# Fitting a helical minibinder to a tetratricopeptide repeat protein

A protein surface that mixes hydrocarbon with charge poses a double problem. A binder has to cover the nonpolar side chains, yet any charged group that it takes away from water needs a new polar partner. The site considered here, on a tetratricopeptide repeat protein from Paenibacillus, presented such a mixture, with leucines, alanines and aromatic rings lying among acidic and basic residues on a largely helical surface.

The target sequence, which may be one domain of the protein: MRSPTGQPKNMGKLVEMIQNAVSTGRIDVAEQLAGQMDNYLLSELIQSLYKEGYVALAKERLLQIEPRLLREPTPPFLELSLIWAEICYDERNYEEAAPIFEALAEQNPDFAAARFGAASCYLQLAITNLERRIQLYHPPKSEQEKICKYLDDFHQALNLIQASGWHTKWSTTQVRHFPANSSTRLH

The starting design: GLTPEEIKEAEEALERNLDELAKYTRKVVALLQAPSSDDNQRQILKTQAIIVKILKIVLKIFAALDEN

Backbone model:
């Protein structure tokens, strides 16, 4: 049934049927079509769900995927890694998202959004660490003032990077389907 | 954990890398506020790559200091 490369012969038609079902809101049909539980069909279902704004369902299905496929971006599953990184970022899980965005940027130098995503994640982590350092160690006033200047610079950079719309380029039409708090994270 | 000498060296390295990071974050801010151009966009992406490199060093230093 499968070729020596492992790809099913009727995959293209099934993918089209899944995409069409999701775009018309027939999620039960899309899931039944993907019920063959081939990694390619599941990947296309997840991509369609996410693209159409069914983020919670996409996440639920992503959790059924082999974690290595999400964390180590490899063709043809790069889009799953991107979706996972974006979900992690939106949930403020910057430690999980950052290395994925970095790996995506290394695989595709023209993917500017991945570079913006990585920079945003690491700036958020640096901010968290600096704030914790003030809270735990109560540094002298001069050092505290210097840390606050770093924080000001980092927040300004974050605000401008997020205002560029890096994480919503291909999903700009999907912004209306995201929870309202995800759009407020842009500023 | 770290010796007192290693803690001092880590704190000095942290300050140097934070100063460098602040420099490049101000550069990317200036670039993002400037009119768009192909050269400007290339500089933004290059500056962001430098920022990520420095941040990874900074985060490793934070992790090392936190183990004390």
């Amino acid at each position: 049934m499968r070729s020596p490369t492992g790809q099913p012969k009727n995959m293209g038609k099934l993918v089209e049927m899944i995409q069409n079902a999701v775009s018309t809101g027939r999620i039960d049909v899309a899931e039944q079509l993907a019920g063959q539980m081939d990694n390619y069909l599941l990947s296309e279902l997840i991509q369609s769900l996410y693209k159409e704004g069914y983020v919670a369902l996409a996440k639920e299905r992503l959790l059924q995927i082999e974690p290595r496929l999400l964390r180590e971006p490899t063709p043809p599953f790069l889009e799953l890694s991107l979706i996972w990184a974006e979900i992690c970022y939106d949930e403020r899980n910057y430690e999980e998202a950052a290395p994925i965005f970095e790996a995506l940027a290394e695989q595709n130098p023209d993917f500017a959004a991945a570079r913006f995503g990585a920079a945003s994640c690491y700036l958020q982590l640096a901010i968290t660490n600096l704030e914790r350092r003030i809270q735990l160690y109560h540094p002298p006033k001069s050092e505290q003032e210097k840390i606050c200047k770093y924080l000001d610079d980092f927040h300004q950079a974050l605000n401008l990077i997020q205002a560029s719309g890096w994480h919503t380029k291909w999903s700009t039409t999907q912004v209306r389907h995201f929870p309202a708090n995800s759009s407020t994270r842009l500023h | 954990g770290l010796t007192p000498e290693e803690i001092k060296e880590a704190e000095e390295a942290l300050e140097r890398n934070l100063d460098e990071l602040a420099k490049y974050t101000r550069k990317v801010v200036a670039l993002l506020q400037a009119p768009s151009s192909d050269d400007n966009q290339r500089q933004i992406l290059k500056t962001q790559a430098i920022i990520v490199k420095i941040l990874k060093i900074v985060l490793k230093i934070f992790a090392a200091l936190d183990e004390n």

The binder had 68 residues and met the target with two helices. Every residue numbered above 100 below belongs to the target. All structures and changes in binding were computed, and none was measured. At each step, a script applied one or two edits to the incumbent, meaning the best design so far.

## Helix 1 and the aromatic patch

Step 1 combined L18V and R26L, and the pair was predicted to weaken binding greatly. In the starting design, binder Leu18 lay against target Leu130, Tyr150 and Phe154, while binder Arg26 formed a salt bridge with Asp153. The variant could not be placed on the target with confidence, so its contacts were unknown. Valine has less reach than leucine, and leucine cannot replace arginine in an ion pair, so either edit could have been responsible. The starting design remained the incumbent.

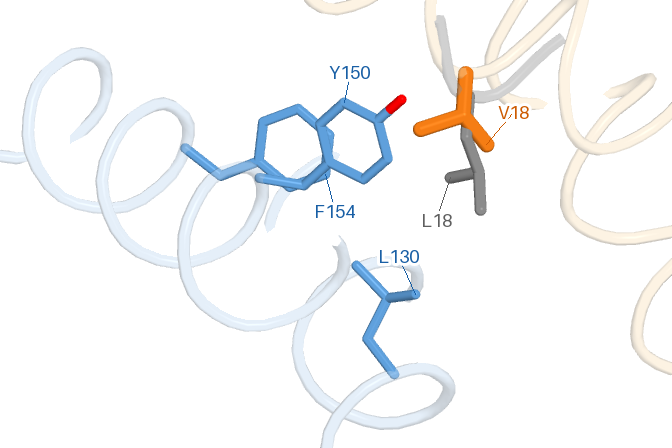
L18V is shown with the old side chain in gray, the new one in orange, and target Leu130, Tyr150 and Phe154 in blue. The close-ups each come from a single predicted structure, whose polar contacts are dashed; the text goes by what most predictions agree on, which may be fewer bonds.

In step 2, A22T left predicted binding about the same. Binder Ala22 had touched target Tyr150, whereas the larger threonine leaned on Asp153. Binder Glu15 and Arg26 also lost their close packing with Lys146 and Asp153, respectively. The gain and the losses may have cancelled, and alanine was retained.

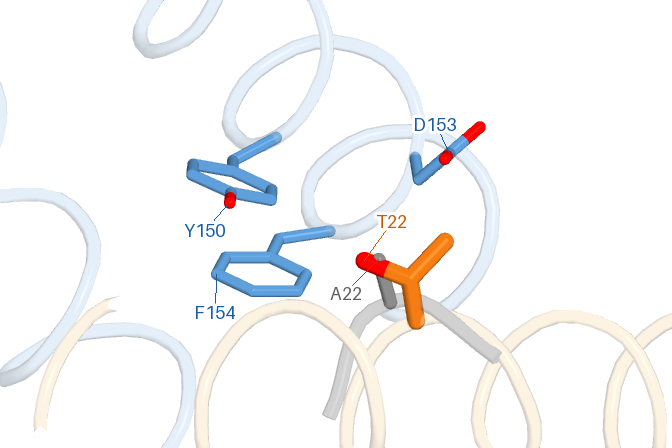
A22T appears beside target Tyr150, Asp153 and Phe154.

## Helix 2 and the arginine-bearing edge

Step 3 paired V28L with F62I and was computed to be favorable. On helix 1, binder Val28 had only grazed target Ala157, and Leu28 similarly grazed Ile161. On helix 2, Phe62 had rested on Asn129 and Leu130, while Ile62 rested on Asn129 and Arg133. Target Arg133 changed salt-bridge partners from binder Glu11 to Asp66, Leu59 gained contact with Asn129, and Leu18 lost contact with Phe154. The smaller residue at position 62 may have let the end of helix 2 settle better, but neither edit was tested alone. Both entered the incumbent.

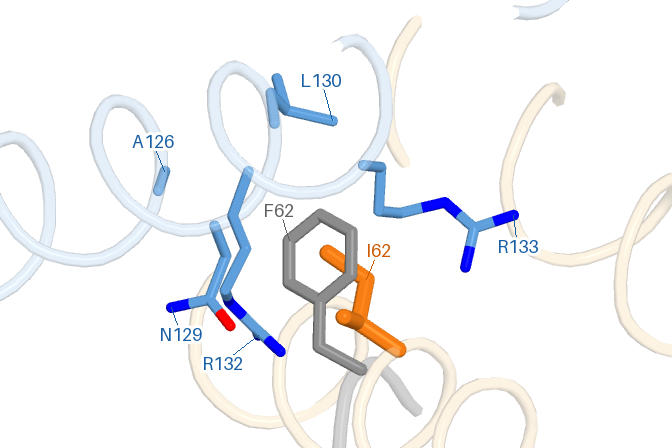
F62I is drawn among target Ala126, Asn129, Leu130, Arg132 and Arg133.

D19K and D66P, made together in step 4, were computed to be strongly unfavorable. Binder Asp19 had hydrogen-bonded to target Tyr150, which lysine scarcely reached. Asp66 had formed salt bridges with Arg132 and Arg133, whereas proline made only glancing contact with Arg133 and Tyr137. Proline also lacks the backbone NH used in helical hydrogen bonding. With polar interactions removed at both positions, the cost could not be assigned to either, and the pair was dropped.

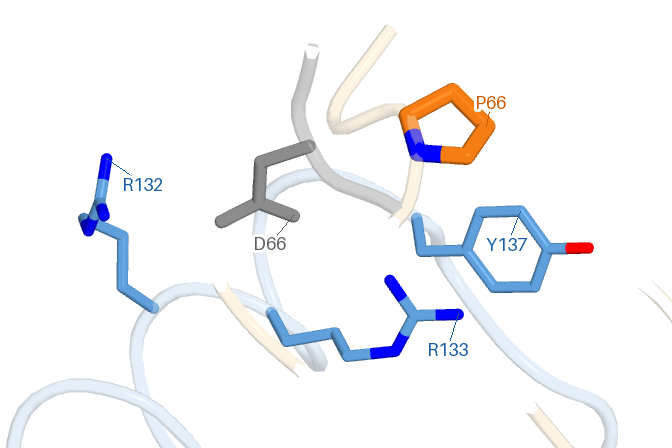
D66P is shown near target Arg132, Arg133 and Tyr137.

Step 5 introduced K46E, which was predicted to strengthen binding greatly. Neither lysine nor glutamate at this helix 2 position kept a steady contact with the target, so the contacts did not explain the result. Reversing a charge can alter long-range electrostatics or the stability of the binder's own helix, though both remained conjectures here. Glu46 joined Leu28 and Ile62 in the incumbent.

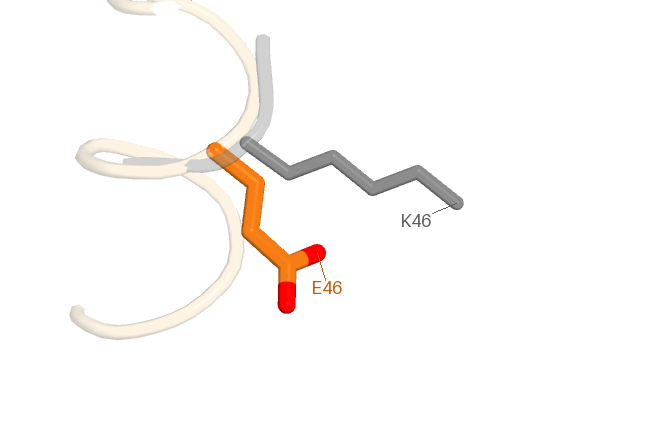
K46E is shown with no target residue close enough to be drawn.

For D66F in step 6, the prediction was much weaker binding. In the incumbent, binder Asp66 paired with target Arg132 and Arg133 and hydrogen-bonded to Tyr137. Phenylalanine lay against Arg132, Leu136 and Tyr137, but it had no carboxylate to offer them. Arg133 also lost its contact with Ile62 and paired with Glu11 instead. Nonpolar contact was apparently a poor exchange for the polar network, and Asp66 stayed.

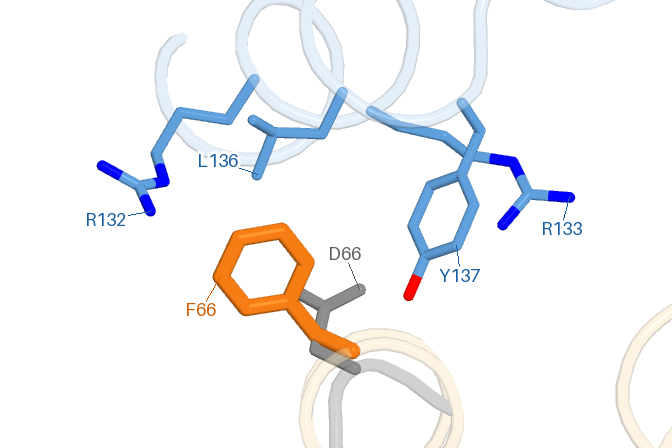
D66F appears with target Arg132, Arg133, Leu136 and Tyr137.

Step 7, D66E, was computed to be highly unfavorable as well. Glutamate preserved the binder's negative charge and the salt bridge to target Arg132. However, the bridge to Arg133 disappeared, and the hydrogen bond to Tyr137 became a simple packing contact. Since the two acids differ by only a methylene group, the placement of the carboxylate seemed to matter along with its charge. The edit was not kept.

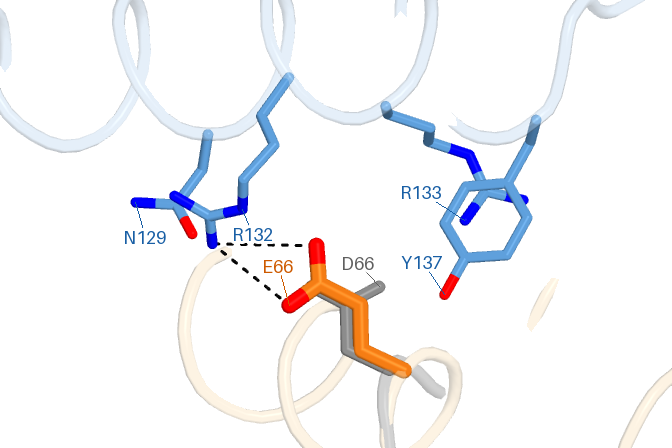
D66E is drawn beside target Asn129, Arg132, Arg133 and Tyr137.

In step 8, V52L and D66L together were predicted to weaken binding sharply. Binder Val52, midway along helix 2, had nestled among target Glu102, Ala118, Ala119 and Tyr122. Leucine retained only Tyr122, and nearby Leu45 and Gln48 lost contact with Ala112 and Ala119, as though the longer side chain had propped the helix away. Leu66 touched Arg132 without any of aspartate's polar bonds. Given the other results at position 66, the separate cost of V52L was uncertain. Neither edit was carried forward.

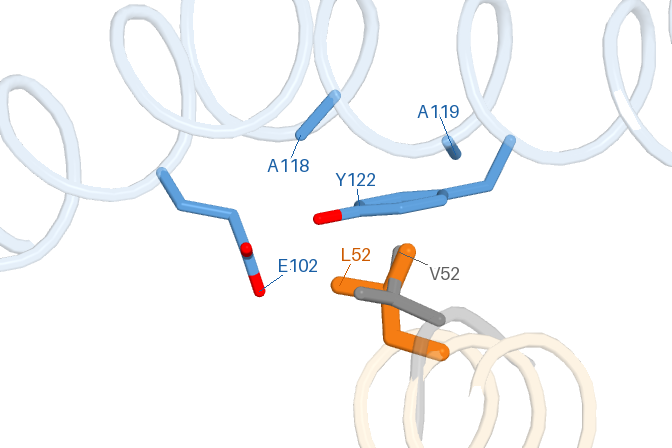
V52L is shown among target Glu102, Ala118, Ala119 and Tyr122.

## The central face of both helices

T25S, in step 9, was computed to be very unfavorable. Binder Thr25 on helix 1 had sat against target Asp153 and Phe154. Serine only brushed these residues, along with Leu123 and Ala157, and added contacts from binder Leu18, Asp19 and Ala22 did not compensate. Serine keeps threonine's hydroxyl but lacks its methyl group, which suggested that the methyl filled useful space. The incumbent kept threonine.

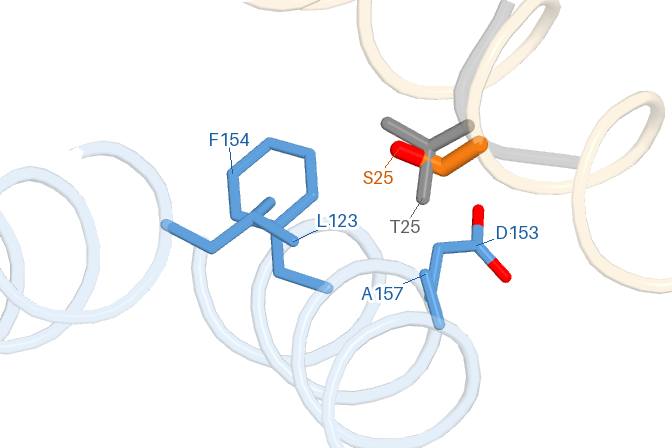
T25S appears with target Leu123, Asp153, Phe154 and Ala157.

Step 10 brought L18V together with D38F, and predicted binding weakened by a large margin. Binder Val18 still reached target Tyr150 but lost the contact that leucine had made with Leu130. Position 38, on helix 2, had no persistent target partner as either aspartate or phenylalanine. The shorter reach at position 18 was the visible loss, although replacing an acid with an aromatic ring could have had its own cost. Both edits were discarded.

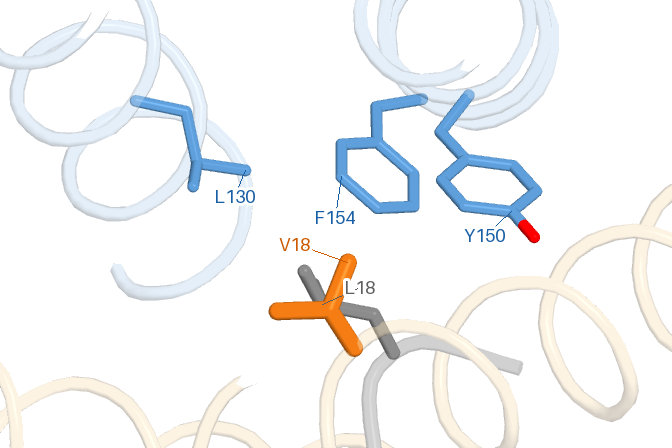
L18V is drawn with target Leu130, Tyr150 and Phe154.

The edits of step 11, L32V and I44R, were jointly computed to be strongly unfavorable. Binder Leu32 on helix 1 and Ile44 on helix 2 had both pressed against target Phe116, with Leu32 also touching Leu160. Valine held only Leu160, and arginine found no stable partner. Both positions thus let go of the same aromatic ring, a plausible reason for the result, though their shares could not be separated. The incumbent was unchanged.

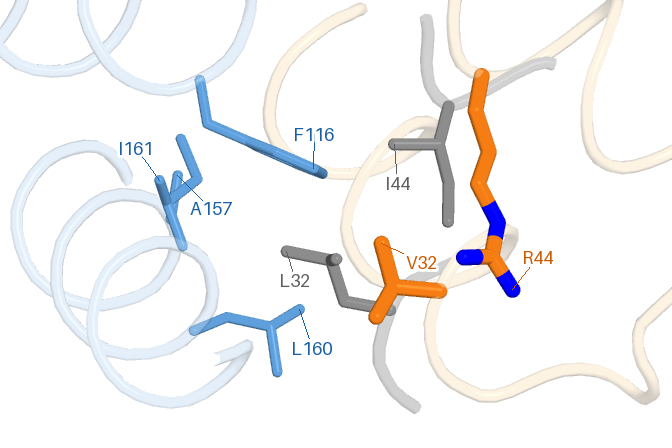
L32V and I44R are shown near target Phe116, Ala157, Leu160 and Ile161.

Step 12 made the edit L59M, which was predicted to weaken binding substantially. Binder Leu59 on helix 2 had spanned target Tyr122, Leu125 and Asn129, and methionine lost the tyrosine contact. Although the two residues are similar in size and both are nonpolar, methionine is unbranched and more flexible. Leucine's shape probably suited this surface better, and it was retained.

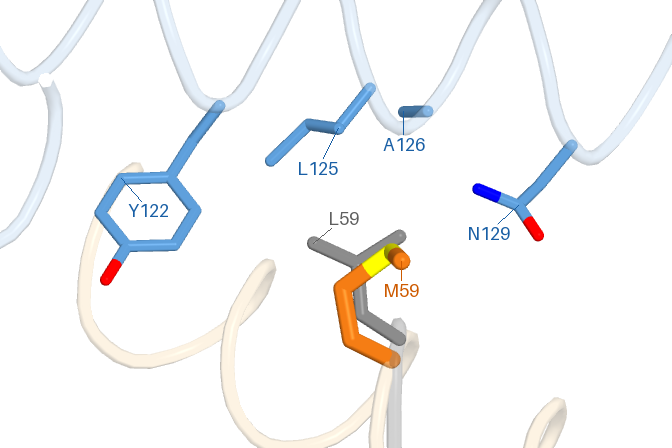
L59M appears beside target Tyr122, Leu125, Ala126 and Asn129.

With Q48W in step 13, the computed effect was large and unfavorable. Binder Gln48 on helix 2 had fitted against target Arg115, Phe116 and Ala119. No reliable arrangement of the complex emerged for the tryptophan variant. Its bulky, rigid indole may have been too large for the space, but there were no trustworthy new contacts to confirm this. Gln48 stayed.

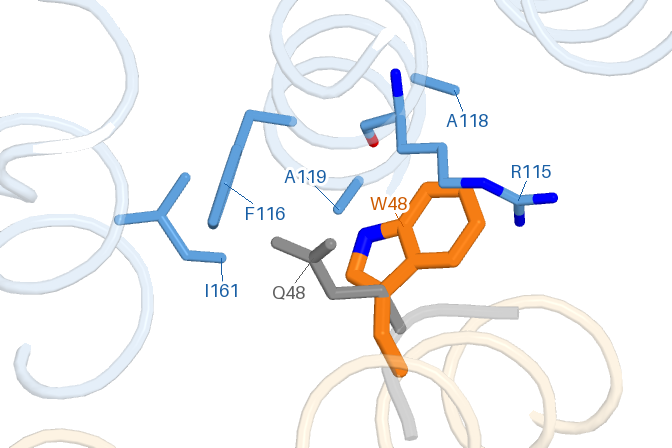
Q48W is drawn with target Arg115, Phe116, Ala118, Ala119 and Ile161.

## The margins of the interface

Step 14, D38Y, was predicted to weaken binding and was not adopted. Neither aspartate nor tyrosine at this binder position engaged the target consistently, so the contacts gave no explanation. An aspartate near the beginning of a helix can stabilize it, which might account for a cost on replacement. The result was also a reason not to blame step 10 entirely on L18V, since that variant had carried an aromatic residue here too.

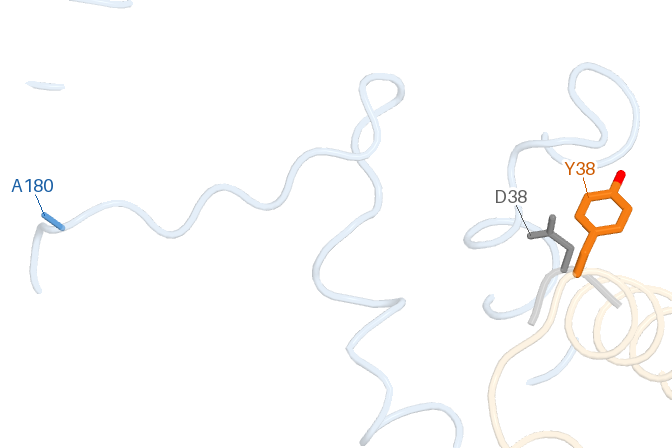
D38Y is shown with target Ala180.

In step 15, E15D was computed to be roughly neutral. Binder Glu15 on helix 1 had lain against target Lys146 and formed a salt bridge with it. The shorter aspartate gave up that pairing and came near the like charge of Glu143. These changes seemed to count for little, perhaps because water screens charges at the edge of an interface. The incumbent kept Glu15.

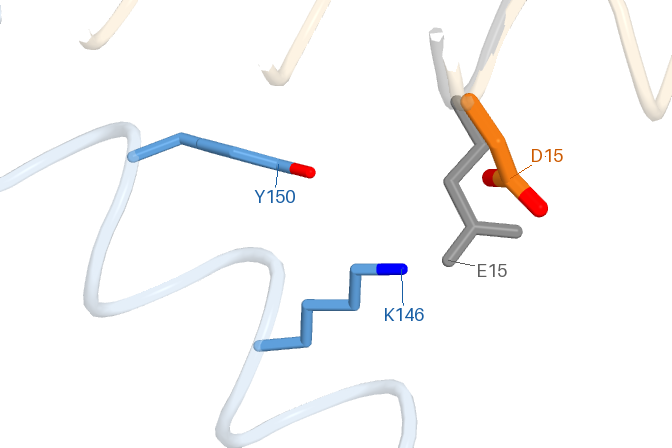
E15D appears near target Lys146 and Tyr150.

Q41I followed in step 16 and was predicted to weaken binding greatly. Binder position 41, early in helix 2, made no lasting target contact before or after the edit. The exchange of a polar amide for a beta-branched hydrocarbon may have affected the binder itself, but the contacts left the loss unexplained. Glutamine was kept.

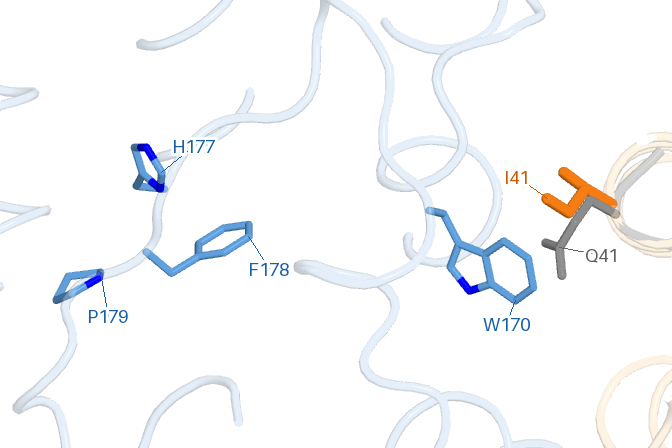
Q41I is drawn with target Trp170, His177, Phe178 and Pro179.

## Helix 1 beside target Tyr150 and Phe154

Step 17 introduced L18E, an edit computed to be highly unfavorable. Binder Leu18 had touched target Leu130 and Tyr150. Glutamate kept Tyr150, lost Leu130 and formed a salt bridge with Arg133, which in turn lost its interactions with binder Ile62 and Asp66. The new ion pair therefore appeared to come at the expense of existing contacts. As with valine in step 10, leaving Leu130 uncovered may also have mattered. Leucine remained.

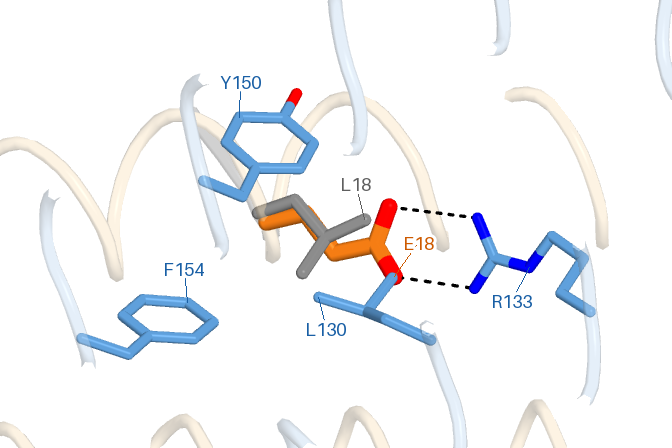
L18E is shown among target Leu130, Arg133, Tyr150 and Phe154.

In step 18, L21A was predicted to strengthen binding. Binder Leu21 had rested on target Phe154, and alanine still did so. Meanwhile, Leu18 regained Phe154, Asp19 added packing against Tyr150, and Leu55 reached Ala126. Removing bulk seemed to let neighboring side chains sit closer to the target. This variant became the incumbent.

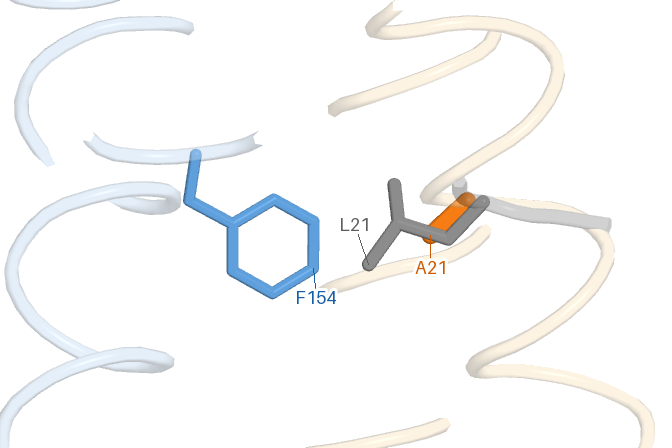
L21A appears beside target Phe154.

## The interface as a whole

The best design of the series carried L21A, V28L, K46E and F62I, and it was predicted to bind far more strongly than the starting design.

Its sequence: GLTPEEIKEAEEALERNLDEAAKYTRKLVALLQAPSSDDNQRQILETQAIIVKILKIVLKIIAALDEN

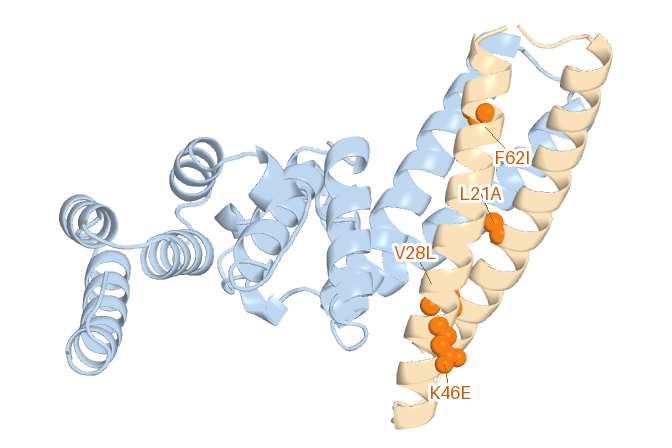
The whole final complex is shown with the target in pale blue, the binder in pale orange, and the side chains that differ from the start as orange spheres.

The predictions favored a closely fitted, mostly nonpolar center. On binder helix 1, this meant leucine at position 18 to reach target Leu130 and Tyr150, a small alanine at 21 against Phe154, and threonine over serine at 25. On helix 2, it meant glutamine over tryptophan at 48 and a branched leucine at 59 against Tyr122. Support for Leu32 and Ile44 around Phe116, compact Val52, Arg26 opposite Asp153, and Leu28 with Ile62 came only from paired edits and was less specific.

Toward the edges, the predictions favored aspartate at binder position 66, facing target Arg133 and Tyr137, while position 15 tolerated either acid. They also preferred Asp38, Gln41 and Glu46, even though these lacked steady target contacts. The changes they disfavored were a charge at position 18, great bulk at 48, a longer acid or a nonpolar residue at 66, and aromatic or nonpolar replacements for Asp38 and Gln41.